Redesigning a minibinder against a DUF6176 family protein

The target is a DUF6176 family protein from Gammaproteobacteria.

Target sequence: METKLLKILLKPRSKTRVKQLINYIKKNIDQPKFEMAQKGYFWDSVFYESDQENDYLLIVLKSSDFSNIMLDDSQLVETEFRAFYNQFRKDCWHPSGYKDLEVLACFNQAMEFGIN

Starting binder sequence: SKERRKEIRKIAEKLLLKPFRLVLEHNVEEDAELKAEYKRLAKEALKELRKYMKKNGMDKMLRLALKVIAKAASQSSSSSSQ

Structure prediction before any mutation:
Amino acid sequence: METKLLKILLKPRSKTRVKQLINYIKKNIDQPKFEMAQKGYFWDSVFYESDQENDYLLIVLKSSDFSNIMLDDSQLVETEFRAFYNQFRKDCWHPSGYKDLEVLACFNQAMEFGIN
Amino acid sequence: SKERRKEIRKIAEKLLLKPFRLVLEHNVEEDAELKAEYKRLAKEALKELRKYMKKNGMDKMLRLALKVIAKAASQSSSSSSQ
């Protein structure tokens, strides 16, 4: 299982909209689950960071193979989650974009003692 | 009509998510009888999905949804290969 971390700069005052997004996902989990299964990855965890000047949304992504993600929109079935998330990005993502943070190591399997 | 098309799409979305959820439940179920029941229910949900989408001219959406559901079914645990 491979891991990636996205760090998204948010527009000011986005925390309430982030909470609304998380609540939507919790209430409608099958929708994003279906969409991400099509693409070949999923959101493992989501964090909110605030510093003196900026707010950020951090998303831990997991995939068995990030080099084989389905990116062709014509091969995707969209759910209502897609429209909801697209509106969230339009309203809350800062136009300067996001960063894919470099993953140096993932120790989860190496540090587990195997259970057969 | 815009409203009718929106309702048709909402119903279609519910109908495609049902077999998807049932396949996922099948994949993690360890009890052989319940696992077989989830498989049977998924097949019935797929019949309903096909009927509705063909009735409403949604053949492309049906084909793509079946790809996702089939992909989910192929991700069954290693115990299913025994």

All structures and binding effects described here come from computation rather than measurement.

The binder's Lys10 forms a salt bridge with target Glu80, its Phe20 rests against target Lys33 and Phe34, and its Val68 meets target Phe34 and Gln38. Do Lys10Ile, Phe20Trp and Val68Leu together impair binding? Yes, predicted binding is impaired, and the variant cannot be placed reliably on the target. The lost charge pair or the added bulk could be responsible. The starting design remains the incumbent, the best so far.

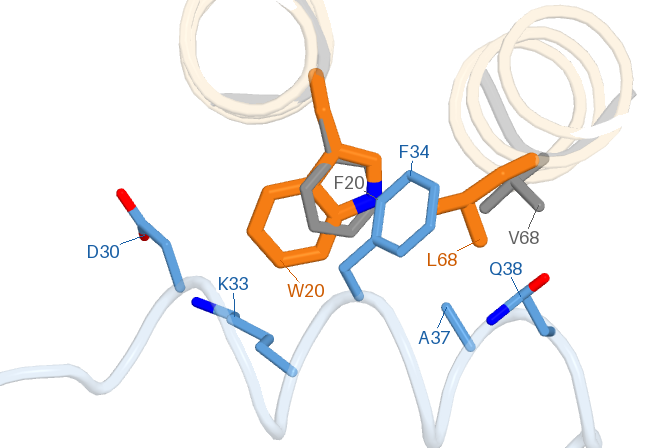
Phe20Trp and Val68Leu overlaid on the earlier pose near target Lys33, Phe34 and Gln38, with old side chains gray, new ones orange and target residues blue. Only one of the repeated predictions is pictured each time, with dashes for its possible hydrogen bonds; the text goes by what most predictions agree on, which may be fewer bonds.

Leu17, in the binder's first helix, lies against target Asp30, Gln31 and Phe34. Is Leu17Glu likely to gain or lose affinity? It is predicted to lose affinity and is dropped. No dependable binding geometry emerges, plausibly because glutamate removes a hydrophobic contact and brings negative charge close to target Asp30.

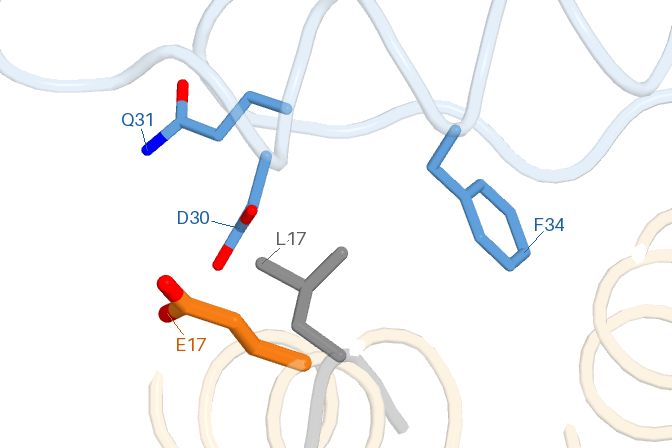
Leu17Glu overlaid on the earlier pose beside target Asp30, Gln31 and Phe34.

Binder residues Leu24 and Lys60 only graze target Lys33 and Ser74, respectively. Do Leu24Phe and Lys60Ala compromise binding? Yes, modelled binding is compromised, and the incumbent stays. The variant's placement is uncertain, and such light original contacts do little to explain the loss.

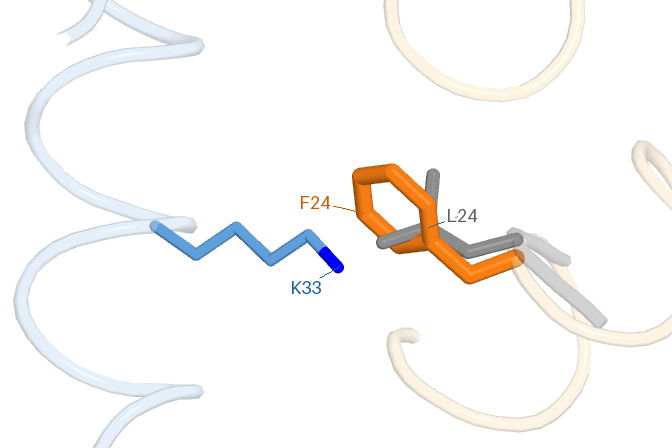
Leu24Phe overlaid on the earlier pose beside target Lys33.

The binder's Arg21 pairs with target Asp30, while its Leu17 and Val68 both touch target Phe34. Do Leu17Pro, Arg21His and Val68Lys impair binding? Yes, the prediction worsens, with no clear docking arrangement, and none is kept. Each is a suspect: proline disrupts helices, histidine is short and mostly neutral, and lysine puts charge beside an aromatic ring.

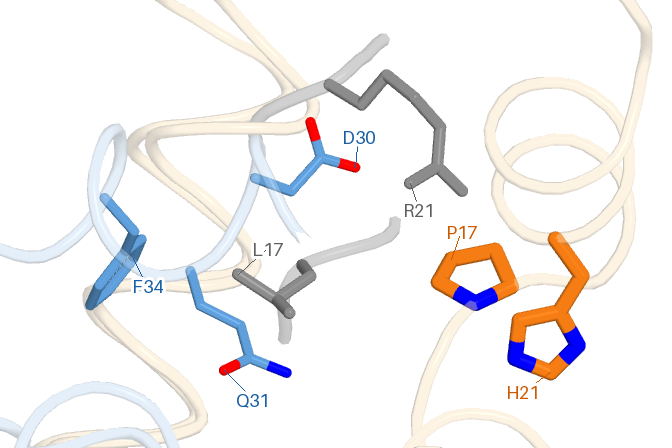
Leu17Pro and Arg21His overlaid on the earlier pose near target Asp30, Gln31 and Phe34.

Val68 reaches target Phe34 and Gln38 from the binder's third helix. Would Val68Ala gain or lose affinity? Likely neither: predicted affinity holds, and the incumbent keeps valine. Alanine retains both contacts, and binder Leu64 picks up target Leu76, suggesting that this spot can accommodate a smaller nonpolar residue.

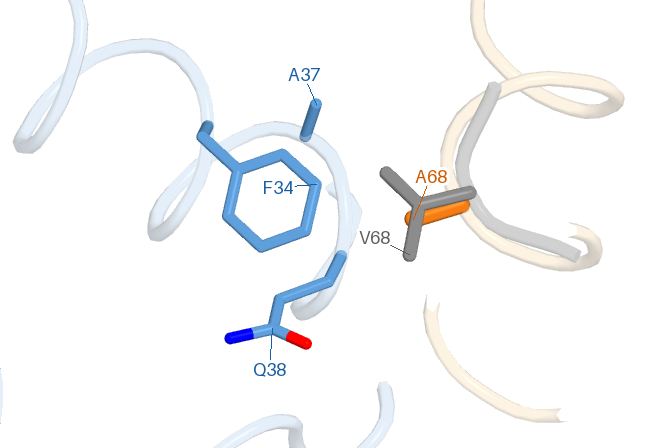
Val68Ala with target Phe34, Ala37 and Gln38.

The binder's Leu16 touches target Phe34, its Leu64 touches target Gln75, and its Val68 meets target Phe34 and Gln38. Do Leu16Ile, Leu64Phe and Val68Ile compromise binding? Yes, computed binding weakens, and the set is discarded. There is no trustworthy model of the complex. All three residues remain hydrophobic, so shape or crowding may be the problem.

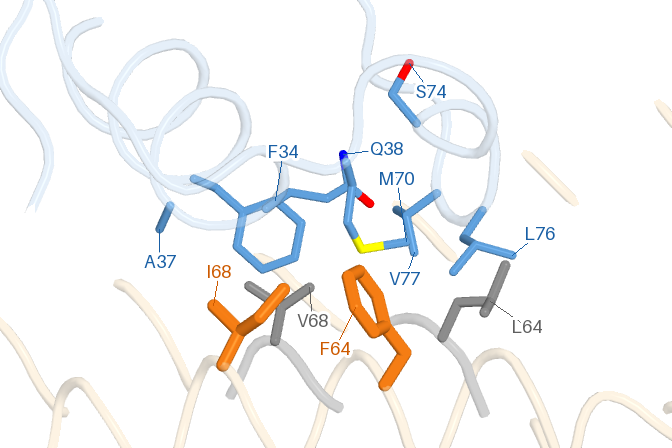
Leu64Phe and Val68Ile near target Phe34, Gln38, Met70 and Leu76.

Lys51, in the binder's second helix, makes no lasting contact with the target. Does Lys51Ala impair binding? No, it improves predicted binding, and the variant becomes the incumbent. Ala51 stays off the interface, but binder Arg9 gains a hydrogen bond to the backbone of target Glu78, and binder Arg21 settles against target Asp30. The effect is presumably indirect, perhaps reflecting alanine's preference for helices.

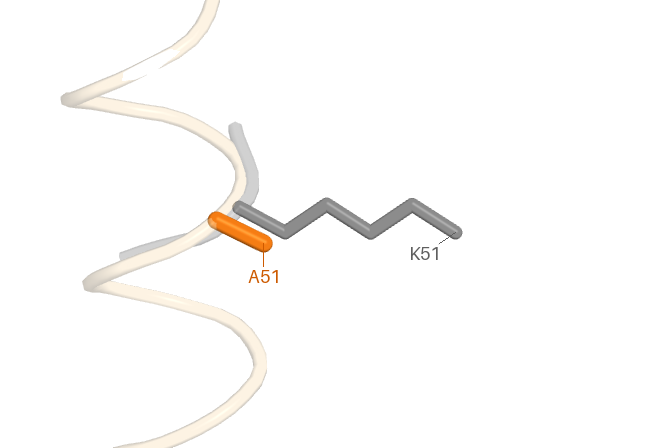
Lys51Ala, with no target residue near enough to draw.

Binder Glu13 lies against target Thr79 and Glu80, hydrogen bonding to the latter's backbone despite their like charges. The binder's Leu64 meets target Gln75, and its Ala65 brushes target Phe34 and Val77. Are Glu13Ala, Leu64Ile and Ala65Gly likely to raise or lower affinity? They are predicted to raise it, and all three join the incumbent.

The binder shifts on the target. Its Ile64 now meets target Gln38 and Leu76, while its Ala13 and Gly65 make only glancing contacts. Binder Leu16 gains target Val77, and binder Arg9 trades the backbone of target Glu78 for those of Ser74 and Leu76. The binder's Phe20 and Arg21 lose packing against target Ala37 and Asp30, respectively. Relief of charge repulsion or a better fit to the target loop may contribute, but no single substitution can be credited.

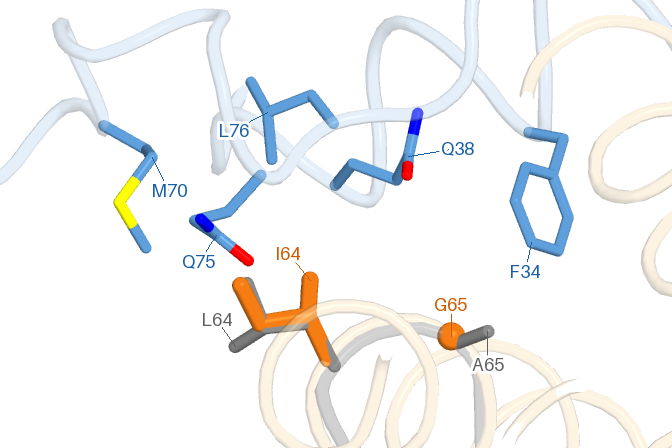
Leu64Ile and Ala65Gly near target Phe34, Gln38, Gln75 and Leu76, with the old binder overlaid on the new pose.

Ser80, in the binder's tail, has no consistent target partner. Does Ser80Glu compromise binding? No, predicted binding is intact, though no better, so serine stays. Glutamate finds no partner either, which probably explains the indifference.

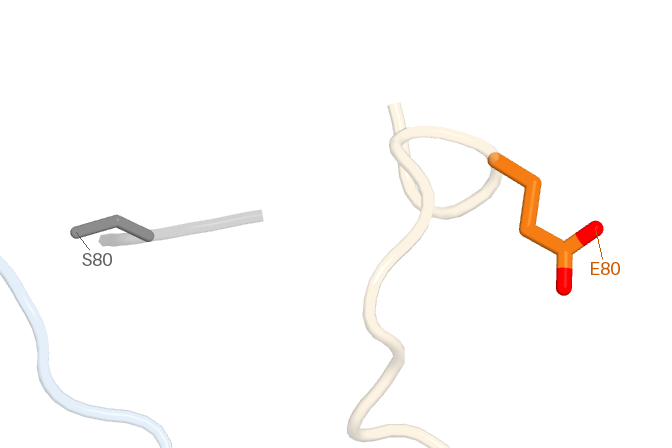
Ser80Glu, with the old binder overlaid on the new pose and no target residue in range.

Binder Leu16 now contacts both Phe34 and Val77 of the target. Does Leu16Ile alone impair binding? No, modelled binding improves, and the substitution is carried forward. Isoleucine has the same partners, so the contacts alone don't explain the gain, though its branching may fit them more snugly. Its earlier loss came alongside two other substitutions and before the binder shifted.

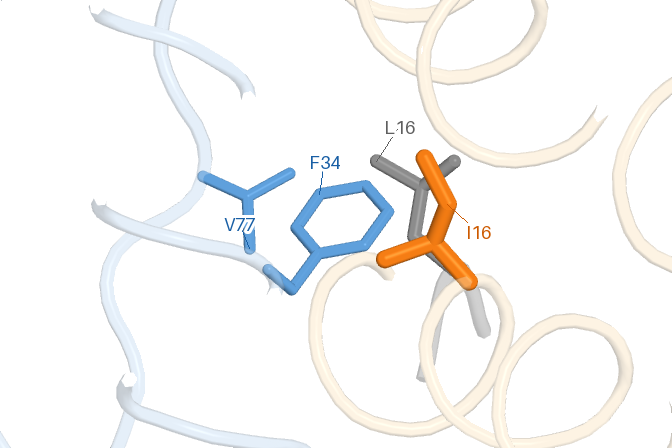
Leu16Ile with target Phe34 and Val77.

Gly65, in the binder's third helix, just skims target Phe34. Is Gly65Glu likely to gain or lose affinity? It is predicted to lose a great deal, and glycine stays. The variant has no convincing bound position. This spot accommodates alanine and glycine, so it probably lacks room for a long, charged side chain.

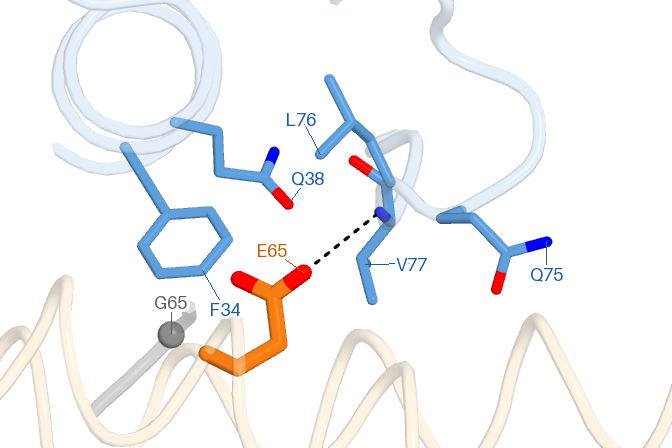
Gly65Glu near target Phe34, Gln38, Leu76 and Val77.

Binder Arg9 hydrogen bonds to the backbone of target Ser74 and Leu76, and binder Met61 rests against target Gln75 and Val77. Do Arg9Lys and Met61Arg compromise binding? They don't; they are predicted to strengthen it, giving a new incumbent. Lys9 lets go of the target, while Arg61 hydrogen bonds to the backbone of target Ser74 and lies along Gln75 and Leu76. Binder Leu24 loses contact with target Asp30. Arginine may hold this loop better from position 61, although the two substitutions are not tested separately.

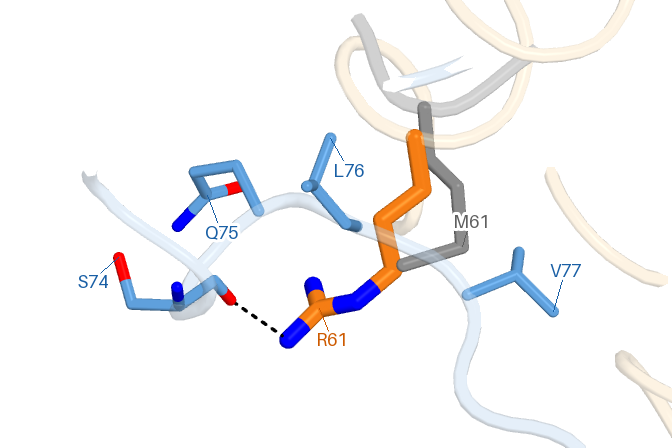
Met61Arg with target Ser74, Gln75, Leu76 and Val77.

Binder Ile16 touches target Phe34 and Val77, whereas Ala42 in the binder's second helix and Ser81 in its tail have no stable target contacts. Do Ile16Ala, Ala42Gly and Ser81Gln impair binding? Yes, predicted binding is severely impaired, and the incumbent stands. The complex cannot be modelled with confidence. Alanine may leave a hydrophobic gap, and glycine may loosen the second helix.

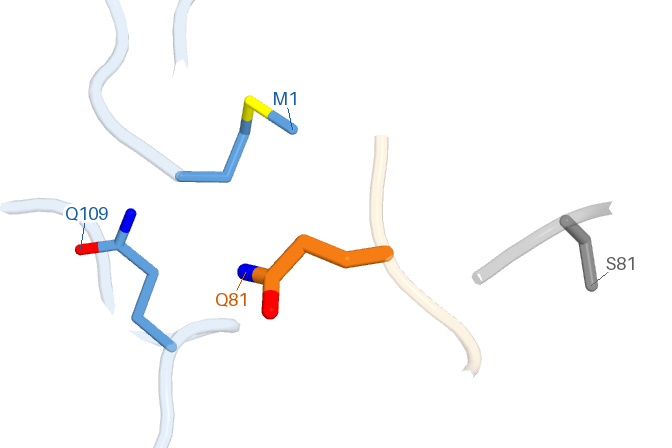
Ser81Gln overlaid on the earlier pose near target Met1 and Gln109.

Binder Arg21 forms a salt bridge with target Asp30, while the binder's Glu29 and Lys71 have no regular target partners. Would Arg21Lys, Glu29Ser and Lys71Gln raise or lower affinity? Likely neither: computed affinity holds, and the incumbent is unchanged. Lys21 only brushes target Asp30, and the other two remain unengaged, so the salt bridge appears dispensable in this combination.

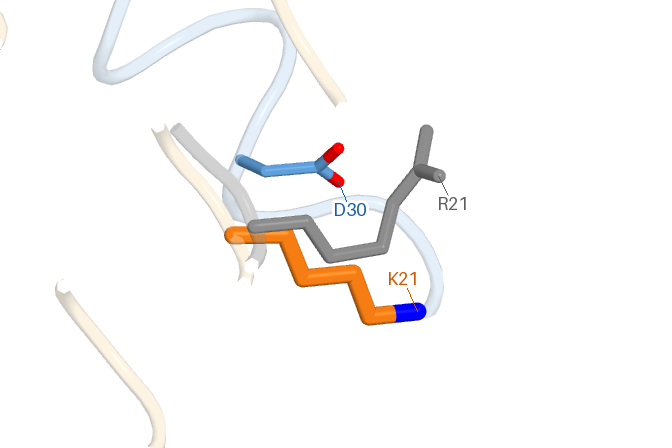
Arg21Lys with target Asp30.

The incumbent's Arg21 still pairs with target Asp30, and its Ala42 and Ser81 remain off the interface. Do Arg21Lys, Ala42Gly and Ser81Gln compromise binding? Yes, predicted binding falls sharply, no reliable arrangement appears, and the set is rejected. Arg21Lys is tolerated in the previous trial, whereas Ala42Gly and Ser81Gln recur together in heavy losses. Suspicion falls on that pair, with helix destabilization by glycine a plausible but unproven cause.

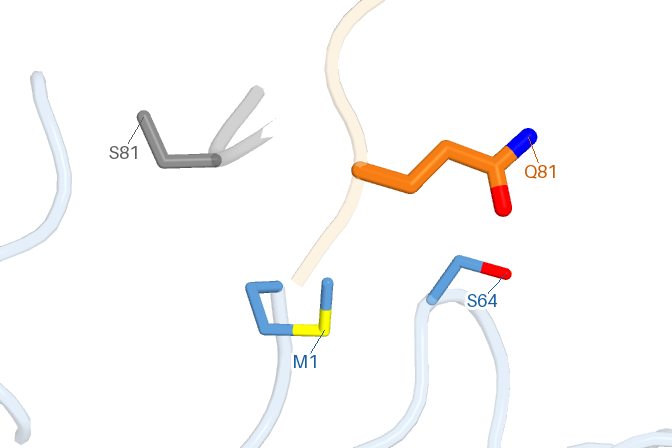
Ser81Gln overlaid on the earlier pose near target Met1 and Ser64.

Glu7, in the binder's first helix, makes no persistent target contact. Does Glu7Lys impair binding? No, modelled binding is left intact, and the incumbent stays. Lysine is equally unengaged, which is probably why reversing the charge matters little.

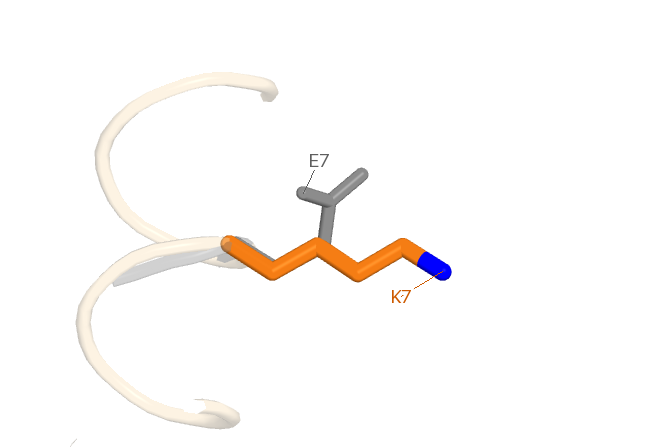
Glu7Lys, with no target residue near enough to draw.

The best design overall carries Arg9Lys, Glu13Ala, Leu16Ile, Lys51Ala, Met61Arg, Leu64Ile and Ala65Gly. It is predicted to bind far better than the start, and its interface is modelled with confidence.

Final binder sequence: SKERRKEIKKIAAKLILKPFRLVLEHNVEEDAELKAEYKRLAKEALKELRAYMKKNGMDKRLRIGLKVIAKAASQSSSSSSQ

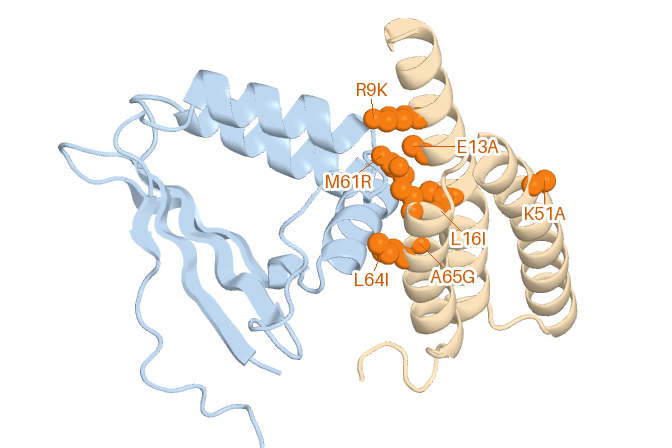
The final complex, with the target pale blue, the binder pale orange and side chains that differ from the start as orange spheres.

The predictions favor a hydrophobic cluster around target Phe34, formed by the binder's Ile16, Leu17, Phe20 and Val68, with alanine also tolerated at 68. At its edge, binder Leu24 meets target Lys33, and binder Arg21 makes an apparently optional salt bridge with target Asp30. The target loop from Ser74 to Val77 seems to suit branched nonpolar residues at binder positions 16 and 64, plus an arginine at 61 that can both pack and reach the backbone. Binder Lys60 adds a contact with target Gln75.

They argue against glutamate at binder positions 17 and 65, the latter being best kept very small. Combined substitutions suggest, less firmly, avoiding an acid at 13, shrinking 16, enlarging 20, 64 or 68, and putting proline at 17 or glycine at 42. Even away from the interface the choice can matter, as the predicted preference for alanine at binder position 51 shows.